# Designing a minibinder against an XRE family transcriptional regulator

The target is an XRE family transcriptional regulator from Campylobacterales, possibly a single domain of it.

Target sequence: MNKVELFDSALKYHKLTKKEFAQKSTISYDTVVGWKRNGSVPNFAFVLLKKIVFSQNPRAHQIQLKIEPIRLTDRLKKEIEVAFWGKNYEVSYIIKEVRRGNQTFIKPFFENIFYGDILKILPIKAIENLLPIIEQLFKEETALFWKNVVKMYREGGLNIA

Starting binder sequence: MLSFLPGYDKMSPEQRRRFRDFLKWFLRSFSPEDLKTFLINMALRNPDFTPEDAEELIKIVRD

Co-folded model of the target and the binder:
Amino acid sequence: MNKVELFDSALKYHKLTKKEFAQKSTISYDTVVGWKRNGSVPNFAFVLLKKIVFSQNPRAHQIQLKIEPIRLTDRLKKEIEVAFWGKNYEVSYIIKEVRRGNQTFIKPFFENIFYGDILKILPIKAIENLLPIIEQLFKEETALFWKNVVKMYREGGLNIA
Amino acid sequence: MLSFLPGYDKMSPEQRRRFRDFLKWFLRSFSPEDLKTFLINMALRNPDFTPEDAEELIKIVRD
């Protein structure tokens, strides 16, 4: 998606005409219309569009994308059991303690389980709530990975309920 | 260059590869319509997200 397509799609999605954008941004209408003809939208146009959209709706409606329900498969249960080898915990208890923020459970969970499988076991809101503990327990690059994952979900409009 | 990601310039080459693998896995889960919606949301919610970042994400999906 090029800059013109992205800008025009964002206007349409938020039900803004180019005339309304020109008025609210104080950019001439002829300039705004010319961006499509010239195939070039300046980056400041996106900055102004962001300001207009958020001023009209300070909470900025998150476009809700469907997220597949979390399903604990037998493979995932076995992976969790292996991650806690020698502890004889029930899988449901492990998940409960991780979600509660128990560092004793968080450390082996995030160390020994593949990140793609963690995303199938824990809802993203649980991971978001754990970020301060992840920052405390793990190396900077691991914590940065999870911060950026949560950021992508939030800013992409995925419902983190 | 994914300038909208905090600390991307501090990532090791291995960490950058892992995050790009995550992005490929994550973004390929979207329908074409949902991917468009995702990119619009990013552009409107992240002051550091640029149209160039959107093109980079699309390239990652197509890789």

All structures and binding outcomes here are computational predictions, not measurements.

## Ala54Asn

The predicted effect of Ala54Asn on binding is essentially nil. On the binder's third helix, alanine only grazes the target's Leu6, and asparagine only grazes its Met1, so the position seems peripheral. The starting design remains the reference, the best design so far, from which each mutant is made and against which it is judged.

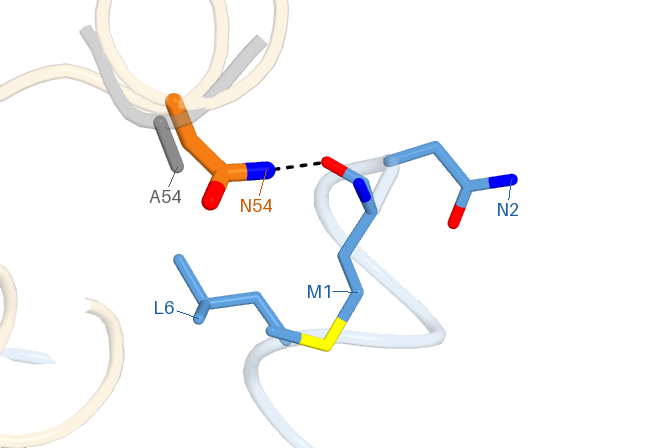
Ala54Asn near the target's Met1, Asn2 and Leu6, with the old side chain gray, the new one orange and target residues blue. Here and below, any dashes link polar atoms that lie close in one sampled model; only those that persist from model to model count as bonds in the text.

## Phe38Leu + Met42Ala

In silico, the affinity of Phe38Leu + Met42Ala falls far below that of the reference. The mutant has no reliably placed complex. In the reference, these second-helix residues both lie against the target's Gly156, with Phe38 also reaching its Leu65 and Met152, and Met42 making a backbone hydrogen bond to its Glu155. Glycine leaves room for a partner's bulk, and shrinking both side chains probably leaves that room empty.

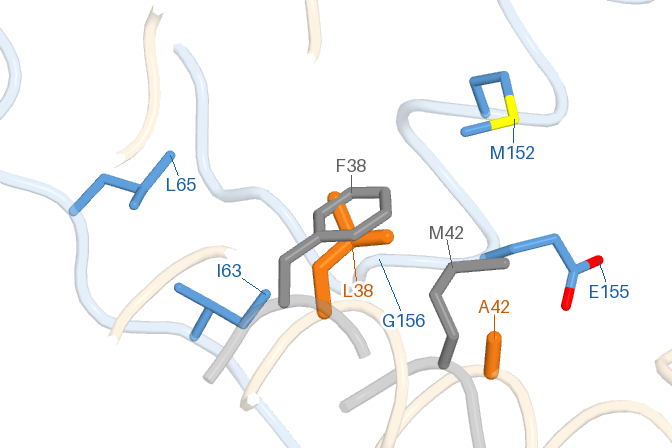
Phe38Leu + Met42Ala with the target's Leu65, Met152, Glu155 and Gly156.

## Asn41Ile + Leu44Tyr

The takeaway for Asn41Ile + Leu44Tyr is that predicted binding deteriorates. On the second helix, Asn41 hydrogen-bonds to the backbone of the target's Gly156, while Leu44 nestles against its His14, Leu49 and Lys50. Isoleucine has no polar side chain to offer, and tyrosine may be too large, but with no trustworthy model of the complex, both explanations are conjecture.

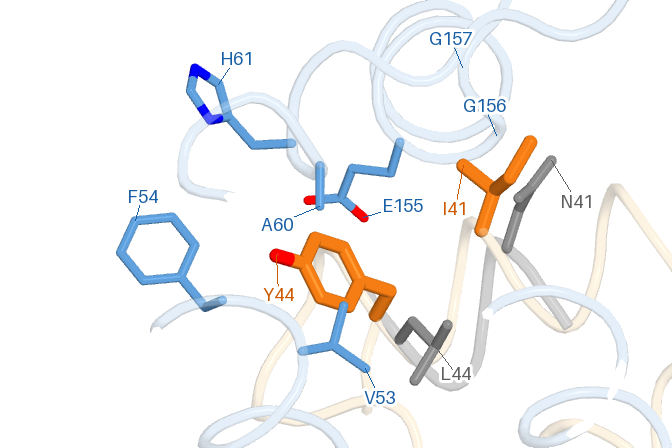
Asn41Ile + Leu44Tyr with the target's Val53, Phe54, Glu155 and Gly156.

## Phe22Leu + Asn41Leu

Phe22Leu + Asn41Leu is worth a look because it severely impairs predicted binding. Phe22, on the first helix, rests in a hydrophobic patch formed by the target's Tyr115, Leu119, Phe145 and Val149. Leucine offers less surface there, and at binder position 41 it cannot supply the side-chain hydrogen bond. Either change could matter, and the mutant cannot be positioned with confidence.

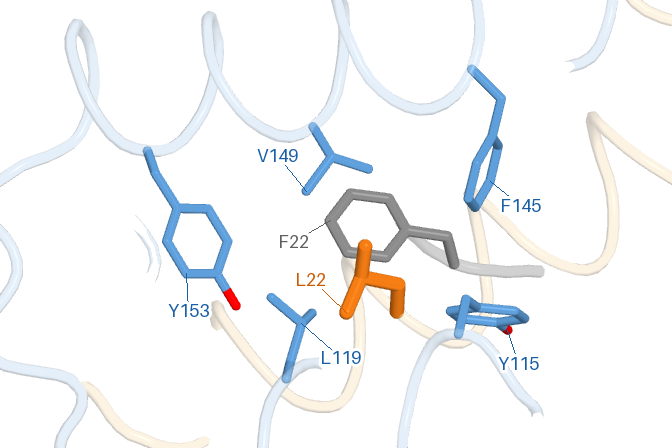
Phe22Leu with the target's Tyr115, Leu119, Phe145 and Val149.

## Asp21Leu + Leu23Phe

For Asp21Leu + Leu23Phe, the computed effect on binding is a large decrease. Both sit on the first helix, where Asp21 just brushes the target's Tyr115 and Leu23 leans on its Met152. No dependable binding arrangement emerges. A rigid ring may crowd the space that Leu23 fills, or losing a surface charge may unsettle the binder.

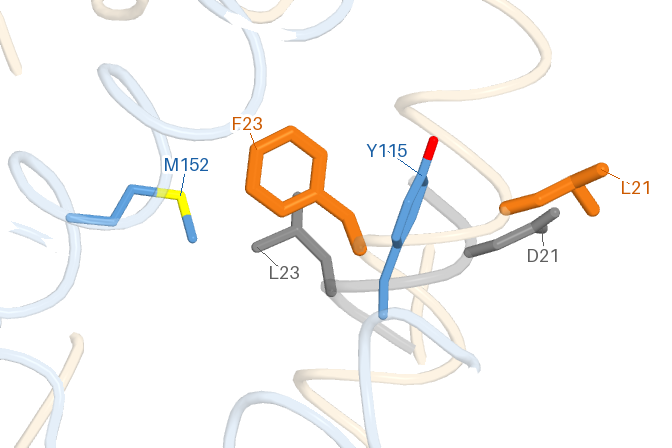
Asp21Leu + Leu23Phe with the target's Tyr115 and Met152.

## Pro6Leu

In silico, the affinity of Pro6Leu improves over the reference. This residue lies in the binder's N-terminal loop, where proline makes a backbone hydrogen bond to the target's Asn148 and touches its Lys151. Leucine keeps both interactions and adds packing against that asparagine. Its longer side chain plausibly covers more of the target helix, and its freer backbone may help the loop settle. This mutant becomes the reference.

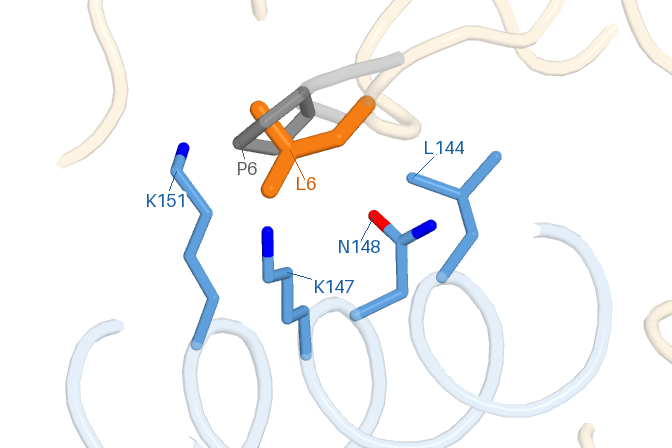
Pro6Leu with the target's Leu144, Lys147, Asn148 and Lys151.

## Phe26Val + Asn41Tyr

With Phe26Val + Asn41Tyr, the takeaway is that predicted binding deteriorates sharply. Phe26 extends from the first helix to the target's Met152, Tyr153 and Leu158, a span that valine is unlikely to cover. Tyrosine, meanwhile, puts a large ring where the binder's Asn41 bonds to the target backbone. The model is too uncertain to show new contacts, and the two effects cannot be separated.

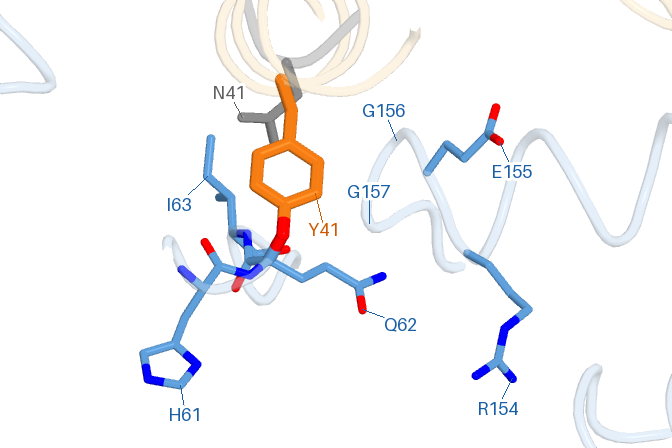
Asn41Tyr with the target's His61, Ile63, Glu155 and Gly156.

## Phe22Leu + Pro51Gln

Phe22Leu + Pro51Gln deserves attention because it weakens predicted binding. Leucine keeps Phe22's backbone hydrogen bond to the target's Tyr115 and still touches that residue and Phe145, but no longer reaches Leu119, Val149 or Met152. On the third helix, Gln51 stays beside the target's Lys3 while trading its Phe46 for Asn2. The binder's Met11, Ile40 and Leu44 also lose contacts. Poorer filling of the hydrophobic patch is a likely contributor, although it is not tested alone.

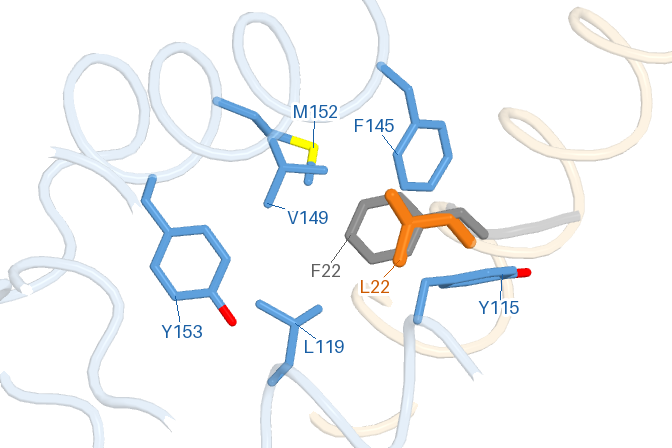
Phe22Leu with the target's Tyr115, Leu119, Phe145, Val149 and Met152.

## Thr37Gly + Met42Ser

The predicted effect of Thr37Gly + Met42Ser is a steep drop in binding. Thr37 meets the target's Tyr13 and Ile63, whereas glycine scarcely reaches Tyr13. Met42 covers the target's Met152, Glu155 and Gly156, whereas serine only skims Gly156. The binder's Trp25 gains a contact, but its Leu44 and Pro51 each lose one. The second helix appears to need this packing, and glycine may also destabilize the helix itself.

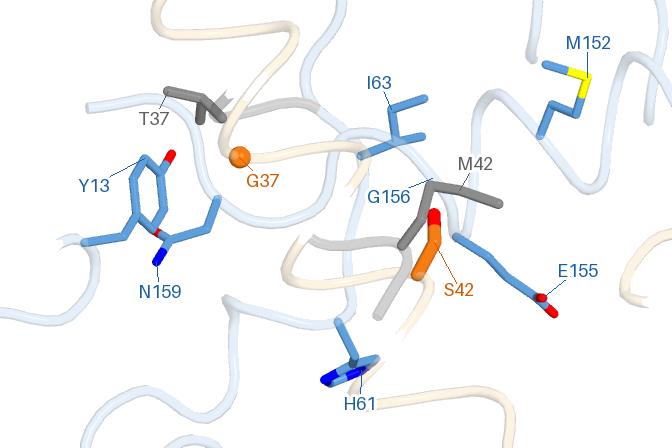
Thr37Gly + Met42Ser with the target's Tyr13, Ile63, Met152, Glu155 and Gly156.

## Phe19Thr

In silico, the affinity of Phe19Thr declines relative to the reference. From the first helix, Phe19 lies against the target's Phe145, Asn148 and Val149. Threonine makes no persistent contact, and the binder's Met11 also loses touch with the target's Leu144. The likely cost is that the ring's interactions disappear with nothing to replace them.

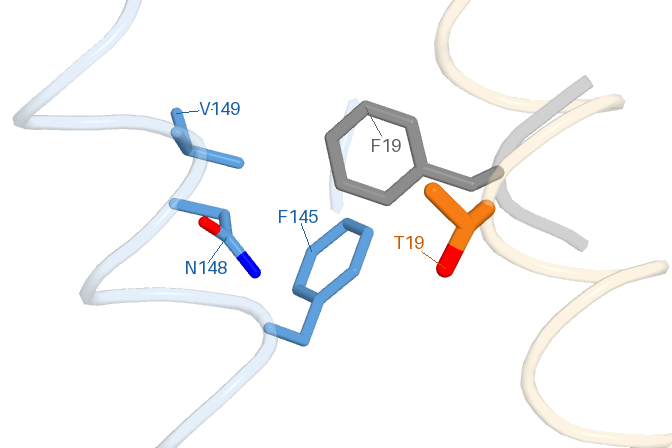
Phe19Thr with the target's Phe145, Asn148 and Val149.

## Thr37Ser

The takeaway for Thr37Ser is that predicted binding holds steady. Serine keeps the contact with the target's Ile63 and exchanges its Tyr13 for Leu65. The binder's Ile40 likewise leaves that tyrosine and, along with Asn41, reaches the target's Ile63. Threonine's methyl group seems dispensable, perhaps because its neighbors adjust. The reference is still the Pro6Leu design.

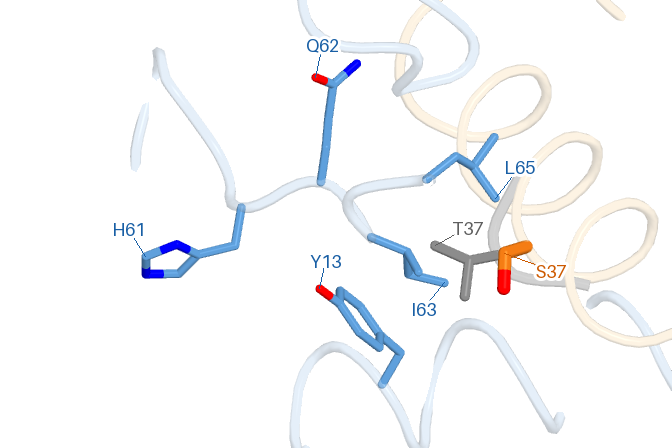
Thr37Ser with the target's Tyr13, Ile63 and Leu65.

## Pro51Asp

Pro51Asp is worth a look because it leaves predicted binding about where it was. Proline touches the target's Lys3 and Phe46. Aspartate gives up Phe46, touches Asn2 and Lys3, and hydrogen-bonds to the lysine's backbone. Elsewhere, the binder's Asn41 bonds to the backbone of the target's His61, Ala43 picks up the target's Phe46, and Ile40 loses a contact. Gains and losses apparently balance, and the change is not kept.

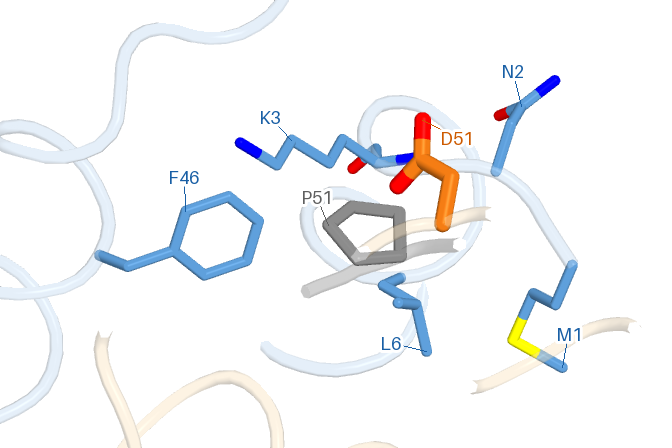
Pro51Asp with the target's Asn2, Lys3 and Phe46.

## Gln15Gly + Phe19Asn

For Gln15Gly + Phe19Asn, the computed effect on binding is an increase. Asn19 replaces the ring's packing with a hydrogen bond to the target's Asn148. Earlier in the first helix, Gly15 largely gives up glutamine's contact with the target's Glu141, but the binder's Met11 now touches that glutamate and Ser12 bonds to it through the backbone. The binder's Leu5 also gains contact with the target's Met152.

Smaller residues may let the N-terminal loop draw closer, and asparagine supplies a bond that Thr19 does not. Neither change can be credited alone. Both pass into the new reference, alongside Pro6Leu.

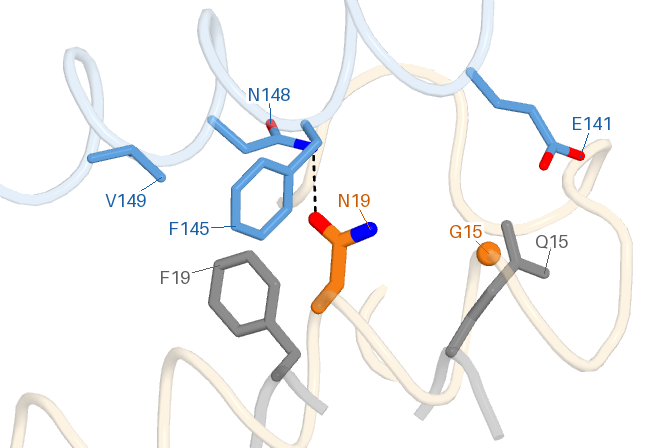
Gln15Gly + Phe19Asn with the target's Glu141, Phe145, Asn148 and Val149.

## Arg18Gln + Leu23Phe

In silico, the affinity of Arg18Gln + Leu23Phe drops far below that of the reference. Both first-helix positions keep their partners, the target's Phe145 and Met152 respectively, so their own contacts do not explain the result. However, the binder's Asn19 loses its hydrogen bond, and its Phe4 and Met11 lose contacts. Added bulk at position 23 might displace this end of the binder, though losing arginine's charge could matter too.

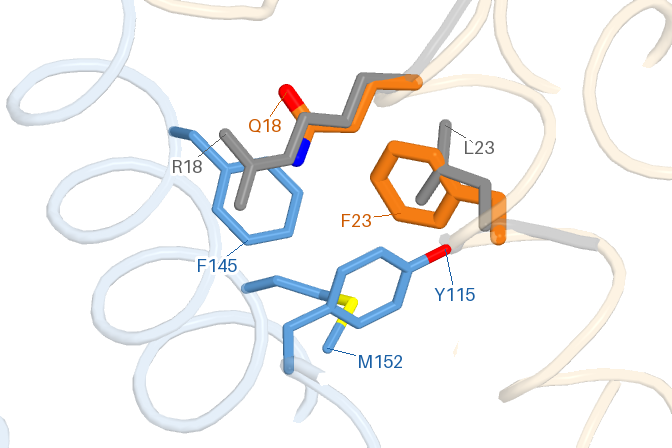
Arg18Gln + Leu23Phe with the target's Tyr115, Phe145 and Met152, the old binder overlaid on the new pose.

## Thr37Tyr + Pro51Glu

The takeaway for Thr37Tyr + Pro51Glu is that predicted binding suffers heavily. Thr37 now only grazes the target's Ile63, while tyrosine lies against both Ile63 and Tyr13, and the binder's Phe38 reaches the target's Leu65. But Glu51 retains only the target's Lys3, losing proline's contacts with Asn43 and Phe46, and the binder's Leu6 and Ala43 lose packing too. Extra contact in one place may come at the expense of the overall fit.

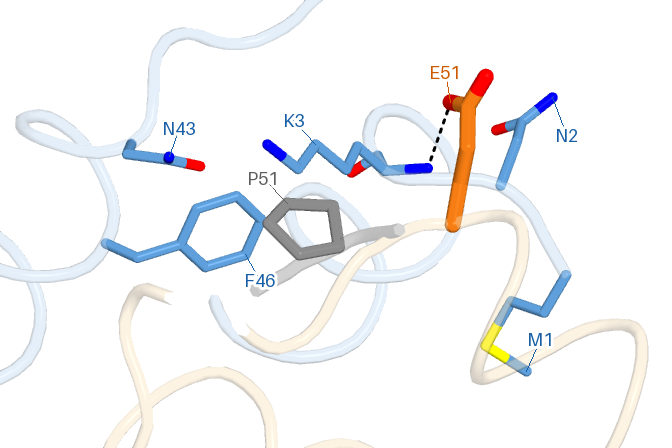
Pro51Glu with the target's Lys3, Asn43 and Phe46.

## Lys59Arg + Asp63Glu

Lys59Arg + Asp63Glu is instructive because it hardly moves predicted binding. Neither position, in the third helix and at the C-terminus, has a lasting target contact before or after, and both keep their charge. The binder's Trp25 gains contact with the target's Tyr115, to no evident benefit. The reference stands.

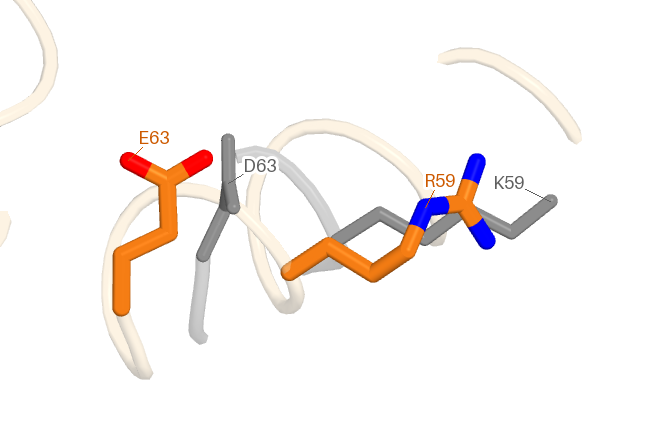
Lys59Arg + Asp63Glu, with no target residue close enough to be drawn.

## Asn41Leu + Glu52Asp

The predicted effect of Asn41Leu + Glu52Asp is a major loss of binding. Leucine cannot reproduce Asn41's hydrogen bond to the target's Gly156. On the third helix, Glu52 forms a salt bridge with the target's Lys3 and a hydrogen bond with its Asn43, and the shorter aspartate may struggle to reach them. No credible complex is found in which to check either idea.

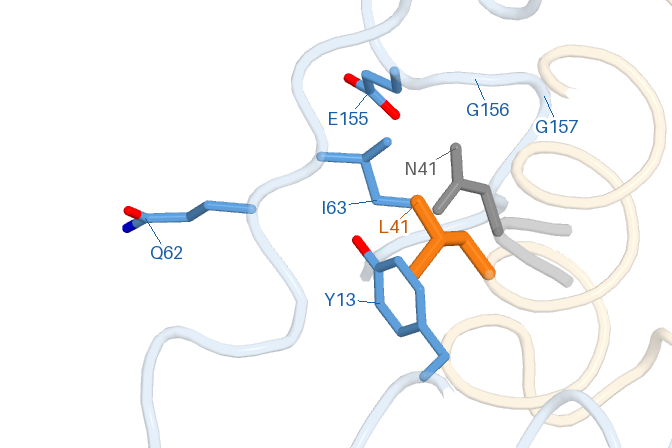
Asn41Leu with the target's Ile63, Glu155, Gly156 and Gly157.

## What this target wants from a binder

The best design carries Pro6Leu + Gln15Gly + Phe19Asn. It is predicted to bind far better than the starting design, and its interface is modelled with confidence.

Final binder sequence: MLSFLLGYDKMSPEGRRRNRDFLKWFLRSFSPEDLKTFLINMALRNPDFTPEDAEELIKIVRD

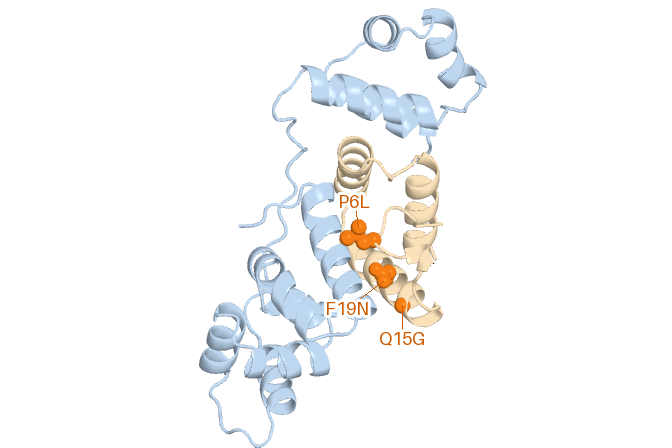
The final complex, with the target pale blue, the binder pale orange and side chains that differ from the start as orange spheres.

The predictions favor a hydrophobic core, with the binder's Phe22 and Phe26 covering the target's Tyr115, Leu119, Phe145, Val149, Met152 and Tyr153, and its Phe38 and Met42 covering Met152 and Gly156. They also favor keeping Leu23 and Leu44 rather than enlarging them to aromatic rings.

Around that core, they favor well-placed polar groups: the binder's Asn41 against the backbone of the target's Gly156, and its Glu52 against the target's Lys3 and Asn43. Every mutant that replaces Asn41 or shrinks a core residue is predicted to bind worse, although each carries a second change, so these preferences are inferred.

Along the target's stretch from Glu141 to Lys151, the predictions favor leucine at binder position 6, and glycine at 15 together with asparagine at 19. Binder positions 54, 59 and 63 tolerate the substitutions tried, as do 37 with serine and 51 with aspartate. The changes to avoid are those that remove an interaction and offer nothing in return, as Phe19Thr appears to, or add bulk that may disturb the fit elsewhere.